# Side-chain substitutions in a minibinder for an immunity protein 45 domain

Target, an immunity protein 45 domain-containing protein from Gammaproteobacteria: MEWKKLVELEDENLWRGTVFRFPATYPFEPVVDFMLFLDSASESGFSLVCTTGYKSGHHEGGLPLEARAKGKVQAISKTRLIENWTNWVYPETSVTEVQVSEGYTQEIGIIA

Starting design, a 91-residue minibinder: DEEVVRLLKEIRRLLSFRAPYLSPEDFDNEMWRKMYLLYRFIERAKREGNRELRRALQKIYFKFKKRMYKLNKILYEEYLREEERRERREQ

Modelled complex:
Amino acid sequence: MEWKKLVELEDENLWRGTVFRFPATYPFEPVVDFMLFLDSASESGFSLVCTTGYKSGHHEGGLPLEARAKGKVQAISKTRLIENWTNWVYPETSVTEVQVSEGYTQEIGIIA
Amino acid sequence: DEEVVRLLKEIRRLLSFRAPYLSPEDFDNEMWRKMYLLYRFIERAKREGNRELRRALQKIYFKFKKRMYKLNKILYEEYLREEERRERREQ
């Protein structure tokens, strides 16, 4: 997997399957992953789920309509997420400490 | 909606100073269950086309989530201090 600092990412669009990795405290382990996924229940159509540790599978809330990328693309705006990190995602971590990846990679052979 | 009002009161009670007796694990489990149910009520409001309720609940959801994580940290730190005091007395 390739990790970049979220604040240094050039792409403005964050797609489903994007993973955010950041330092955390209880109830999480010292490093936690939240994954962006499609969720028709949220205003933006996107939500976060914890994918690491004891809290794996924990729904971390829907992103508001304001988070949606401009245009008719199915994405979240990086700029707006950065501006609202503590309100929308996790209040105990500075957004400058957040790493981002396009998603979990699989080592895949030939699949039938 | 009586279900929604009841849930919000329960969450406020958990987030207040009037609920200090839960262990950090019990607090986290109770809060997670109630916050997820609140999220499900937001989903229901969306399906029913009640945009005003949905927006109101979404704002409340983010406010409660932020308070939950801050309180999680405070309660866990106090639990650790209490365990340290107990261990010293038993030594």

The site spanned the target's Thr25–Phe28 and Asp39–Glu43 loops, the His58–Gly61 strand, Pro64, and the Asn87–Glu92 segment. The binder met it with helices 2 and 3. Binding was never measured; all structures and effects reported here were computed. Each variant was compared with the reference, the best design up to that point.

## Helix 3 and the target's outer loops

The first variant combined phenylalanine 62 to glutamate with lysine 73 to histidine, and was predicted to be strongly destabilizing for binding. In helix 3, Phe62 had rested on the target's Pro64 and Trp88, and Lys73 had formed a salt bridge with target Glu92. No reliable complex emerged. Placing an acid against nonpolar rings and removing a positive charge could each have contributed.

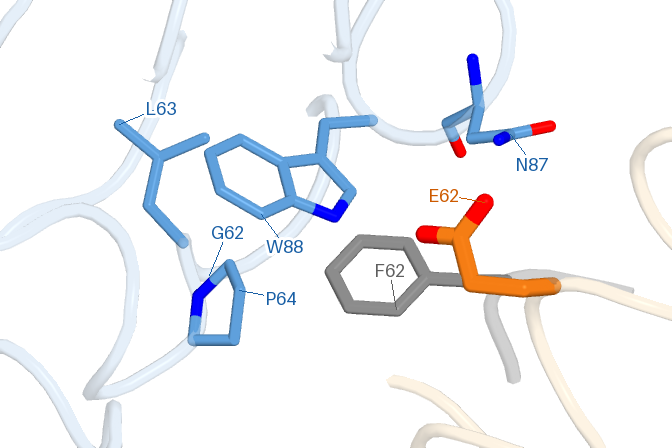
Phenylalanine 62 to glutamate, overlaid on the earlier pose near target Pro64 and Trp88, with the old side chain gray, the new one orange and target residues blue. Throughout, dashed lines are the polar contacts of just the one model drawn; the text counts only contacts that most of the models share.

Where aspartate 28 to tryptophan and lysine 73 to tyrosine were made together, predicted affinity fell sharply. Asp28, in helix 2, had touched target Pro27 and paired with target Lys55. Neither aromatic replacement could form a salt bridge, which may explain why the binder found no dependable placement.

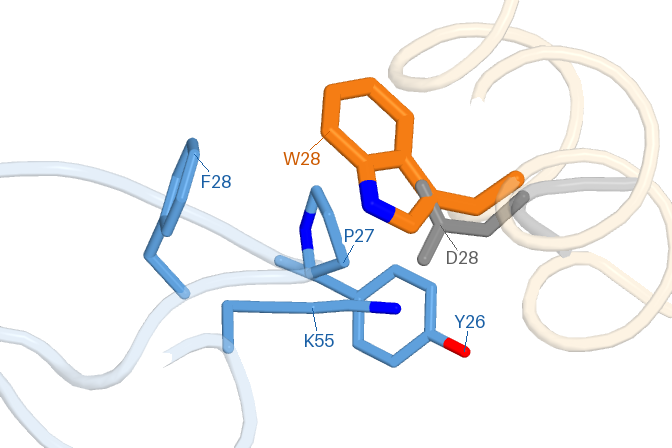
Aspartate 28 to tryptophan, with target Pro27 and Lys55.

The variant with lysine 46 to tyrosine and lysine 65 to histidine probably bound less strongly, by prediction. In helix 2, Tyr46 kept the backbone hydrogen bond to target Ser40 but lost that to Ser42. In helix 3, Lys65 had bonded to the backbone of target Glu60, Trp88 and Val89, whereas His65 bonded only to Glu60. Lysine's long reach and amino group may suit that cluster of backbone oxygens better.

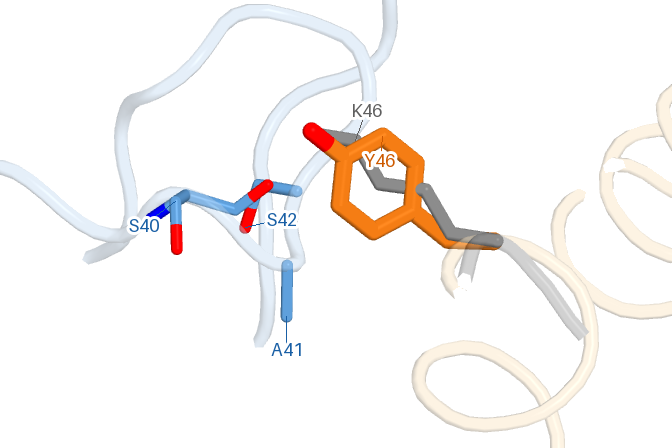
Lysine 46 to tyrosine, with target Ser40, Ala41 and Ser42.

Checked in silico, lysine 73 to arginine looked neutral. Arginine preserved the salt bridge to target Glu92, although binder Lys70 lost its own. Either long, positive side chain apparently served here, and the starting design remained the reference.

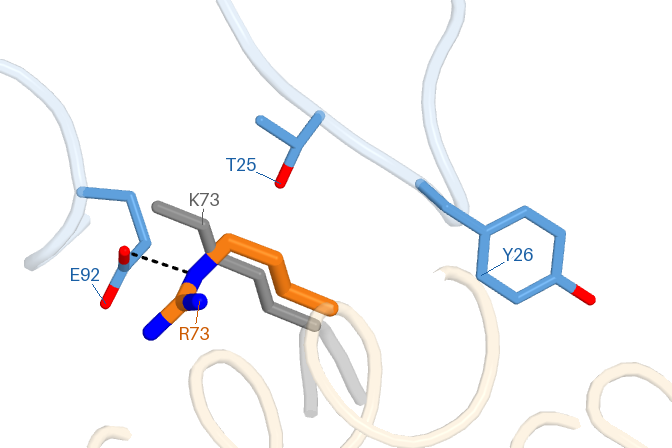
Lysine 73 to arginine, with target Thr25, Tyr26 and Glu92.

Lysine 46 to arginine with asparagine 72 to valine seemed to help predicted binding, and this variant became the reference. Arg46 lay against target Ser40 and Ala41, keeping the backbone bond to Ser40 but not to Ser42. In helix 3, Asn72 had touched target Pro27, while Val72 met Tyr26. A nonpolar side chain plausibly suited that ring, but the two effects were not separated.

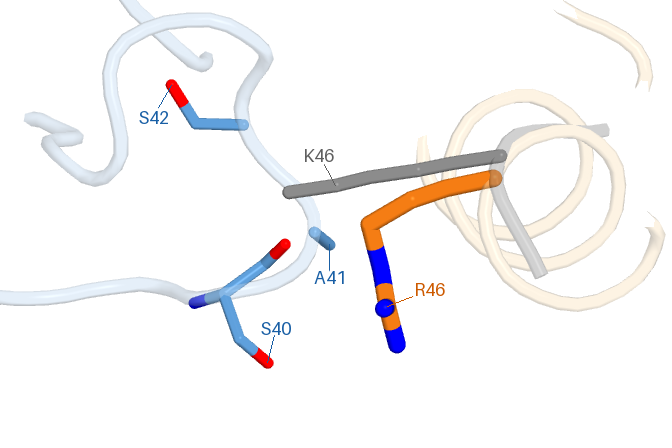
Lysine 46 to arginine, with target Ser40, Ala41 and Ser42.

## The aromatic face of helix 3 and its surroundings

For glutamate 43 to valine with tyrosine 69 to arginine, the computed verdict was strongly destabilizing. Valine kept helix 2 in contact with target Ala41. Tyr69 had fitted among target Pro27, Phe28, Tyr90 and Pro91 while hydrogen bonding to Glu60. Arg69 formed a salt bridge with Glu60 but left Pro27 and Phe28, suggesting that a charge pair could not replace the ring's packing.

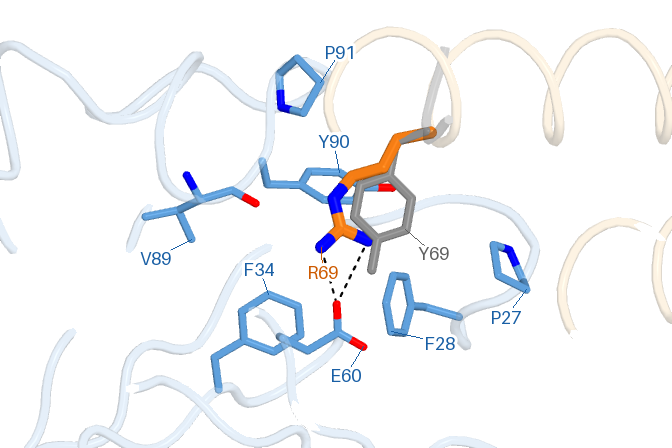
Tyrosine 69 to arginine, with target Pro27, Phe28, Glu60, Tyr90 and Pro91.

With arginine 46 to alanine and phenylalanine 62 to proline, modelled affinity dropped steeply, and no trustworthy pose remained. Alanine could not reproduce Arg46's bond to target Ser40. Proline removed the ring lying on target Gly62, Leu63, Pro64 and Trp88, and may also have distorted helix 3.

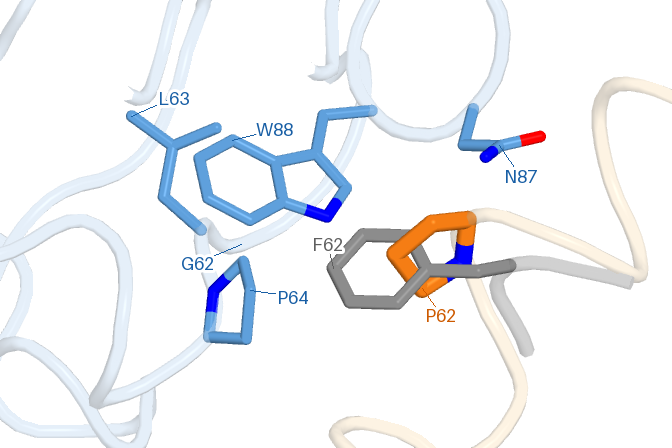
Phenylalanine 62 to proline, with target Gly62, Leu63, Pro64 and Trp88.

The tyrosine 76 to arginine variant was expected to bind less strongly. Both side chains reached target Tyr26 from helix 3, but binder Tyr69 lost contact with Pro27, and binder Lys70 with Pro91. An aromatic partner for Tyr26 may have seated this end of the helix better.

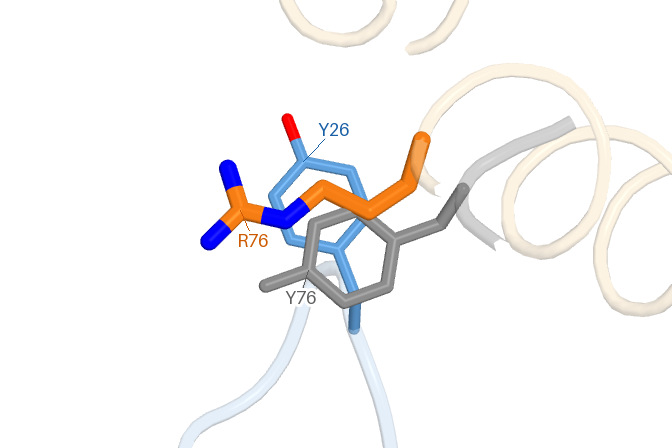
Tyrosine 76 to arginine, with target Tyr26.

In silico, glutamate 25 to leucine with phenylalanine 62 to histidine looked like a major downgrade. Leu25, in helix 2, kept the backbone bond to target Tyr26 and added packing on Tyr54. His62, however, gave up phenylalanine's nonpolar contacts and only grazed target Asn87. The smaller, more polar ring was the likelier cause.

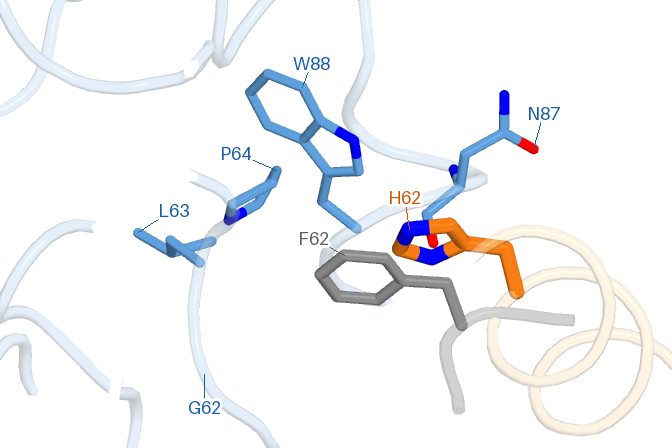
Phenylalanine 62 to histidine, with target Pro64, Asn87 and Trp88.

The substitution of tyrosine 61 to lysine appeared to hurt predicted binding severely. Tyr61 had lain over target Gly61 and hydrogen bonded to its backbone; with lysine, the complex could not be modelled with confidence. Glycine leaves the main chain exposed, and a flat ring probably covered it better than a flexible, charged chain.

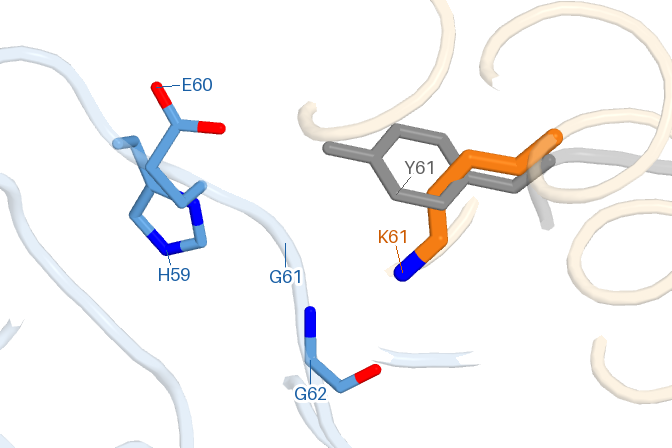
Tyrosine 61 to lysine, overlaid on the earlier pose near target Glu60, Gly61 and Gly62.

Tyrosine 69 to phenylalanine with lysine 73 to proline was computed to be strongly destabilizing, and the pose became uncertain. Phe69 lacked the hydroxyl that had bonded to target Glu60. Pro73 removed the charge facing target Glu92 and could have kinked the helix, so the hydroxyl's own value remained unresolved.

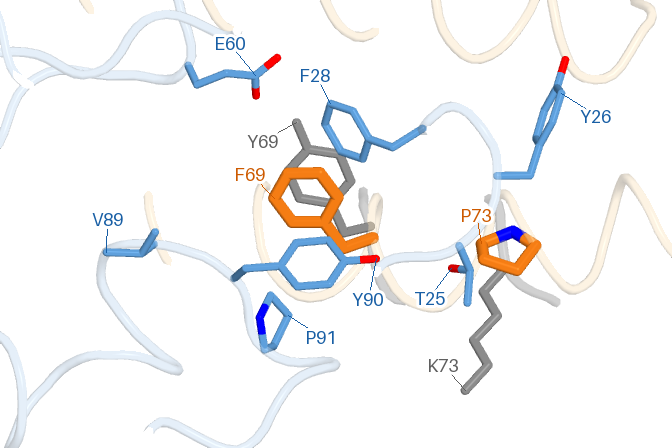
Tyrosine 69 to phenylalanine and lysine 73 to proline, with target Tyr26, Phe28, Glu60 and Tyr90.

When phenylalanine 62 to arginine accompanied lysine 70 to histidine, predicted affinity declined greatly, with no reliable arrangement of the chains. Lys70 had touched target Pro91 and paired with Glu92, a role poorly suited to a mostly neutral histidine. Arg62 brought charge to the nonpolar patch at target Pro64 and Trp88.

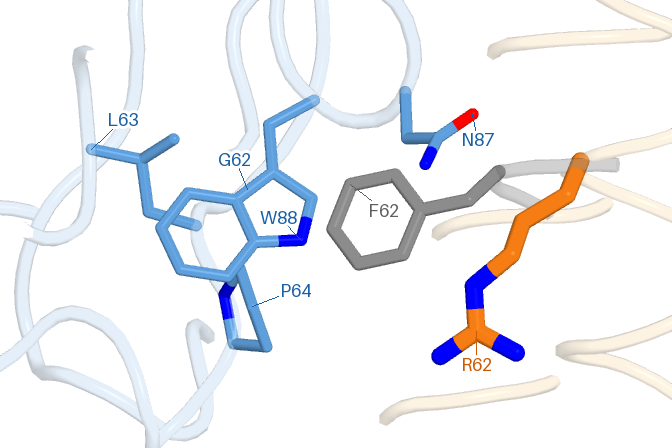
Phenylalanine 62 to arginine, with target Leu63, Pro64 and Trp88.

The variant carrying lysine 65 to leucine and lysine 66 to phenylalanine was expected to bind far less strongly. Lys65 had made its backbone bonds and a salt bridge to target Glu60, while Lys66 had bonded to target Asn87 and touched Pro91. Neither new side chain could donate a hydrogen bond, a plausible reason why no convincing complex formed.

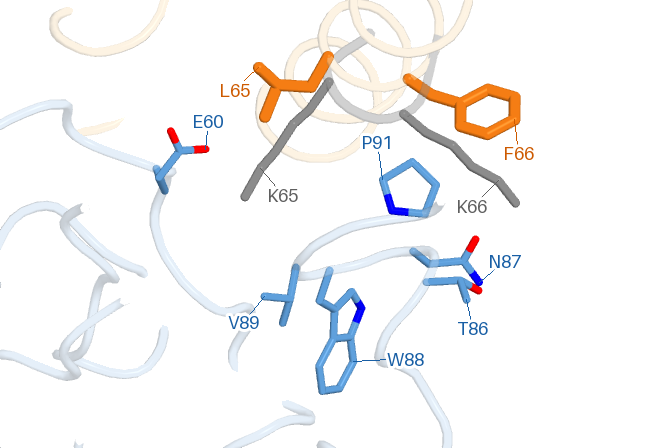
Lysine 65 to leucine and lysine 66 to phenylalanine, overlaid on the earlier pose near target Glu60, Asn87, Trp88 and Val89.

## Helix 2, the tail and the polar contacts of helix 3

Evaluated computationally, tryptophan 32 to arginine with tyrosine 39 to histidine looked like an upgrade and became the reference. Trp32 had packed against and bonded to target His58; Arg32 instead paired with target Glu60, despite lying near the like-charged Lys55. His39 kept the hydrogen bond to target Asp39, lost that to Ser47, and touched Ala41, Ser42 and His59. The new salt bridge may have helped, but neither helix 2 substitution was tested alone.

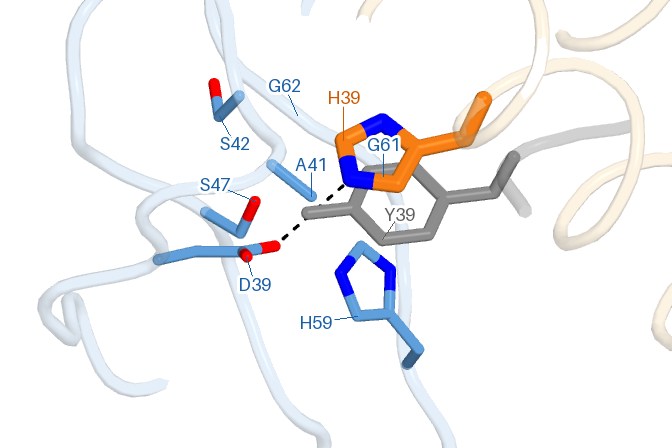
Tyrosine 39 to histidine, with target Asp39, Ala41, Ser42, Ser47 and His59.

Changing glutamine 91 to asparagine seemed to do nothing to predicted binding, and it was not retained. Neither residue at the binder's C-terminus made lasting contact with the target.

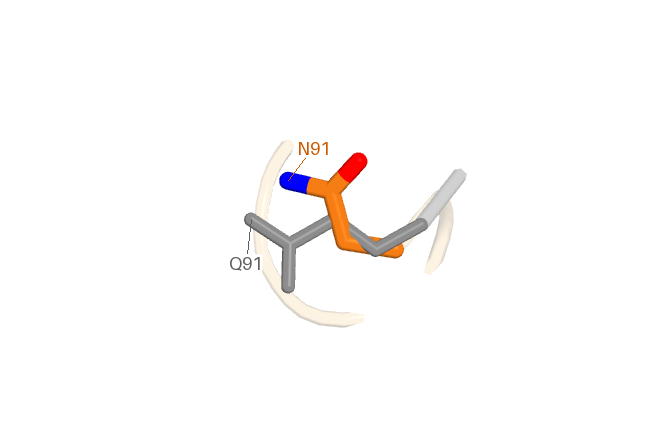
Glutamine 91 to asparagine, with no target residue near enough to draw.

For arginine 46 to proline with lysine 65 to threonine, the prediction was strong destabilization, without a dependable pose. Arg46 had by then been resting on target Glu43, and proline may have disrupted helix 2. Threonine was probably too short to reach the backbone of target Glu60 and Trp88 as Lys65 had.

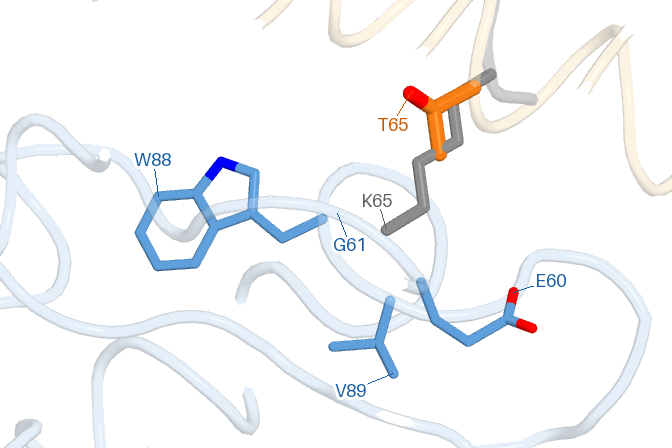
Lysine 65 to threonine, overlaid on the earlier pose near target Glu60, Trp88 and Val89.

Where glutamine 58 to asparagine was made, predicted affinity climbed, and the variant became the reference. Gln58, in helix 3, had only brushed target Glu43 and Pro64, whereas Asn58 hydrogen bonded to Glu43. Binder Arg46 also gained contact with target Leu65. The shorter side chain apparently placed its amide better against the acid.

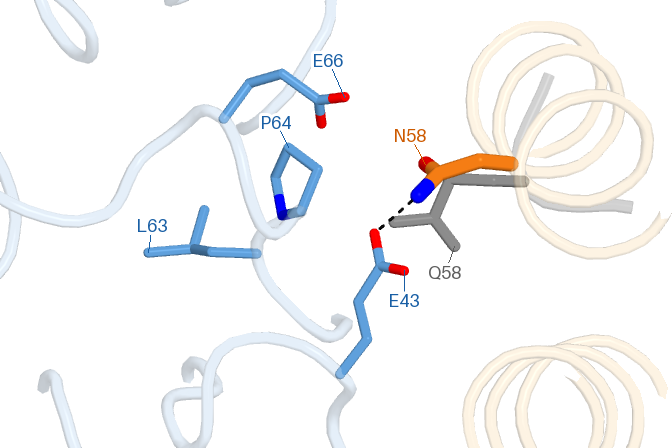
Glutamine 58 to asparagine, with target Glu43 and Pro64.

## The resulting interface

The best design carried Arg32, His39, Arg46, Asn58 and Val72. It was predicted to bind far better than the starting design, with a confidently modelled interface.

Final design: DEEVVRLLKEIRRLLSFRAPYLSPEDFDNEMRRKMYLLHRFIERARREGNRELRRALNKIYFKFKKRMYKLVKILYEEYLREEERRERREQ

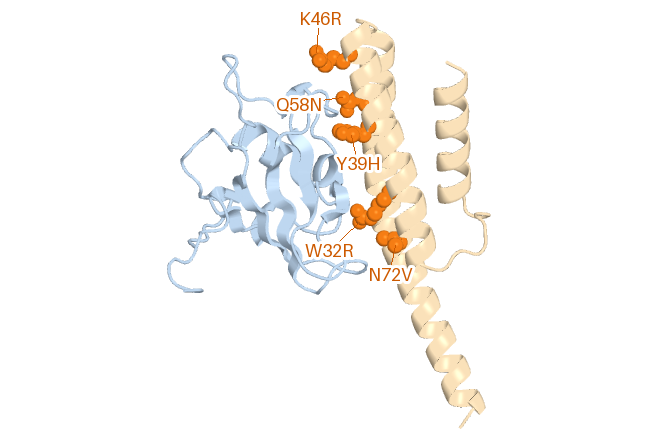
The final complex, with the target pale blue, the binder pale orange and side chains differing from the start as orange spheres.

The predictions favored an aromatic face on helix 3: Tyr61 by the target's Gly61–Gly62 backbone, Phe62 on Pro64 and Trp88, Tyr69 among Phe28, Tyr90 and Pro91, and Tyr76 on Tyr26. Single substitutions supported Tyr61 and Tyr76. Every replacement of Phe62 or Tyr69 fared badly, though always alongside another substitution.

Around those rings, the predictions favored long, positive side chains: Lys65 for the backbone of target Glu60 and Trp88, and lysine or arginine at binder position 73 for target Glu92. A short amide at position 58 suited target Glu43. Arg32, His39, Arg46 and Val72 were supported only in pairs. The predictions disfavored charged or more polar replacements for the helix 3 rings, short or nonpolar residues at position 65, and proline within either contacting helix.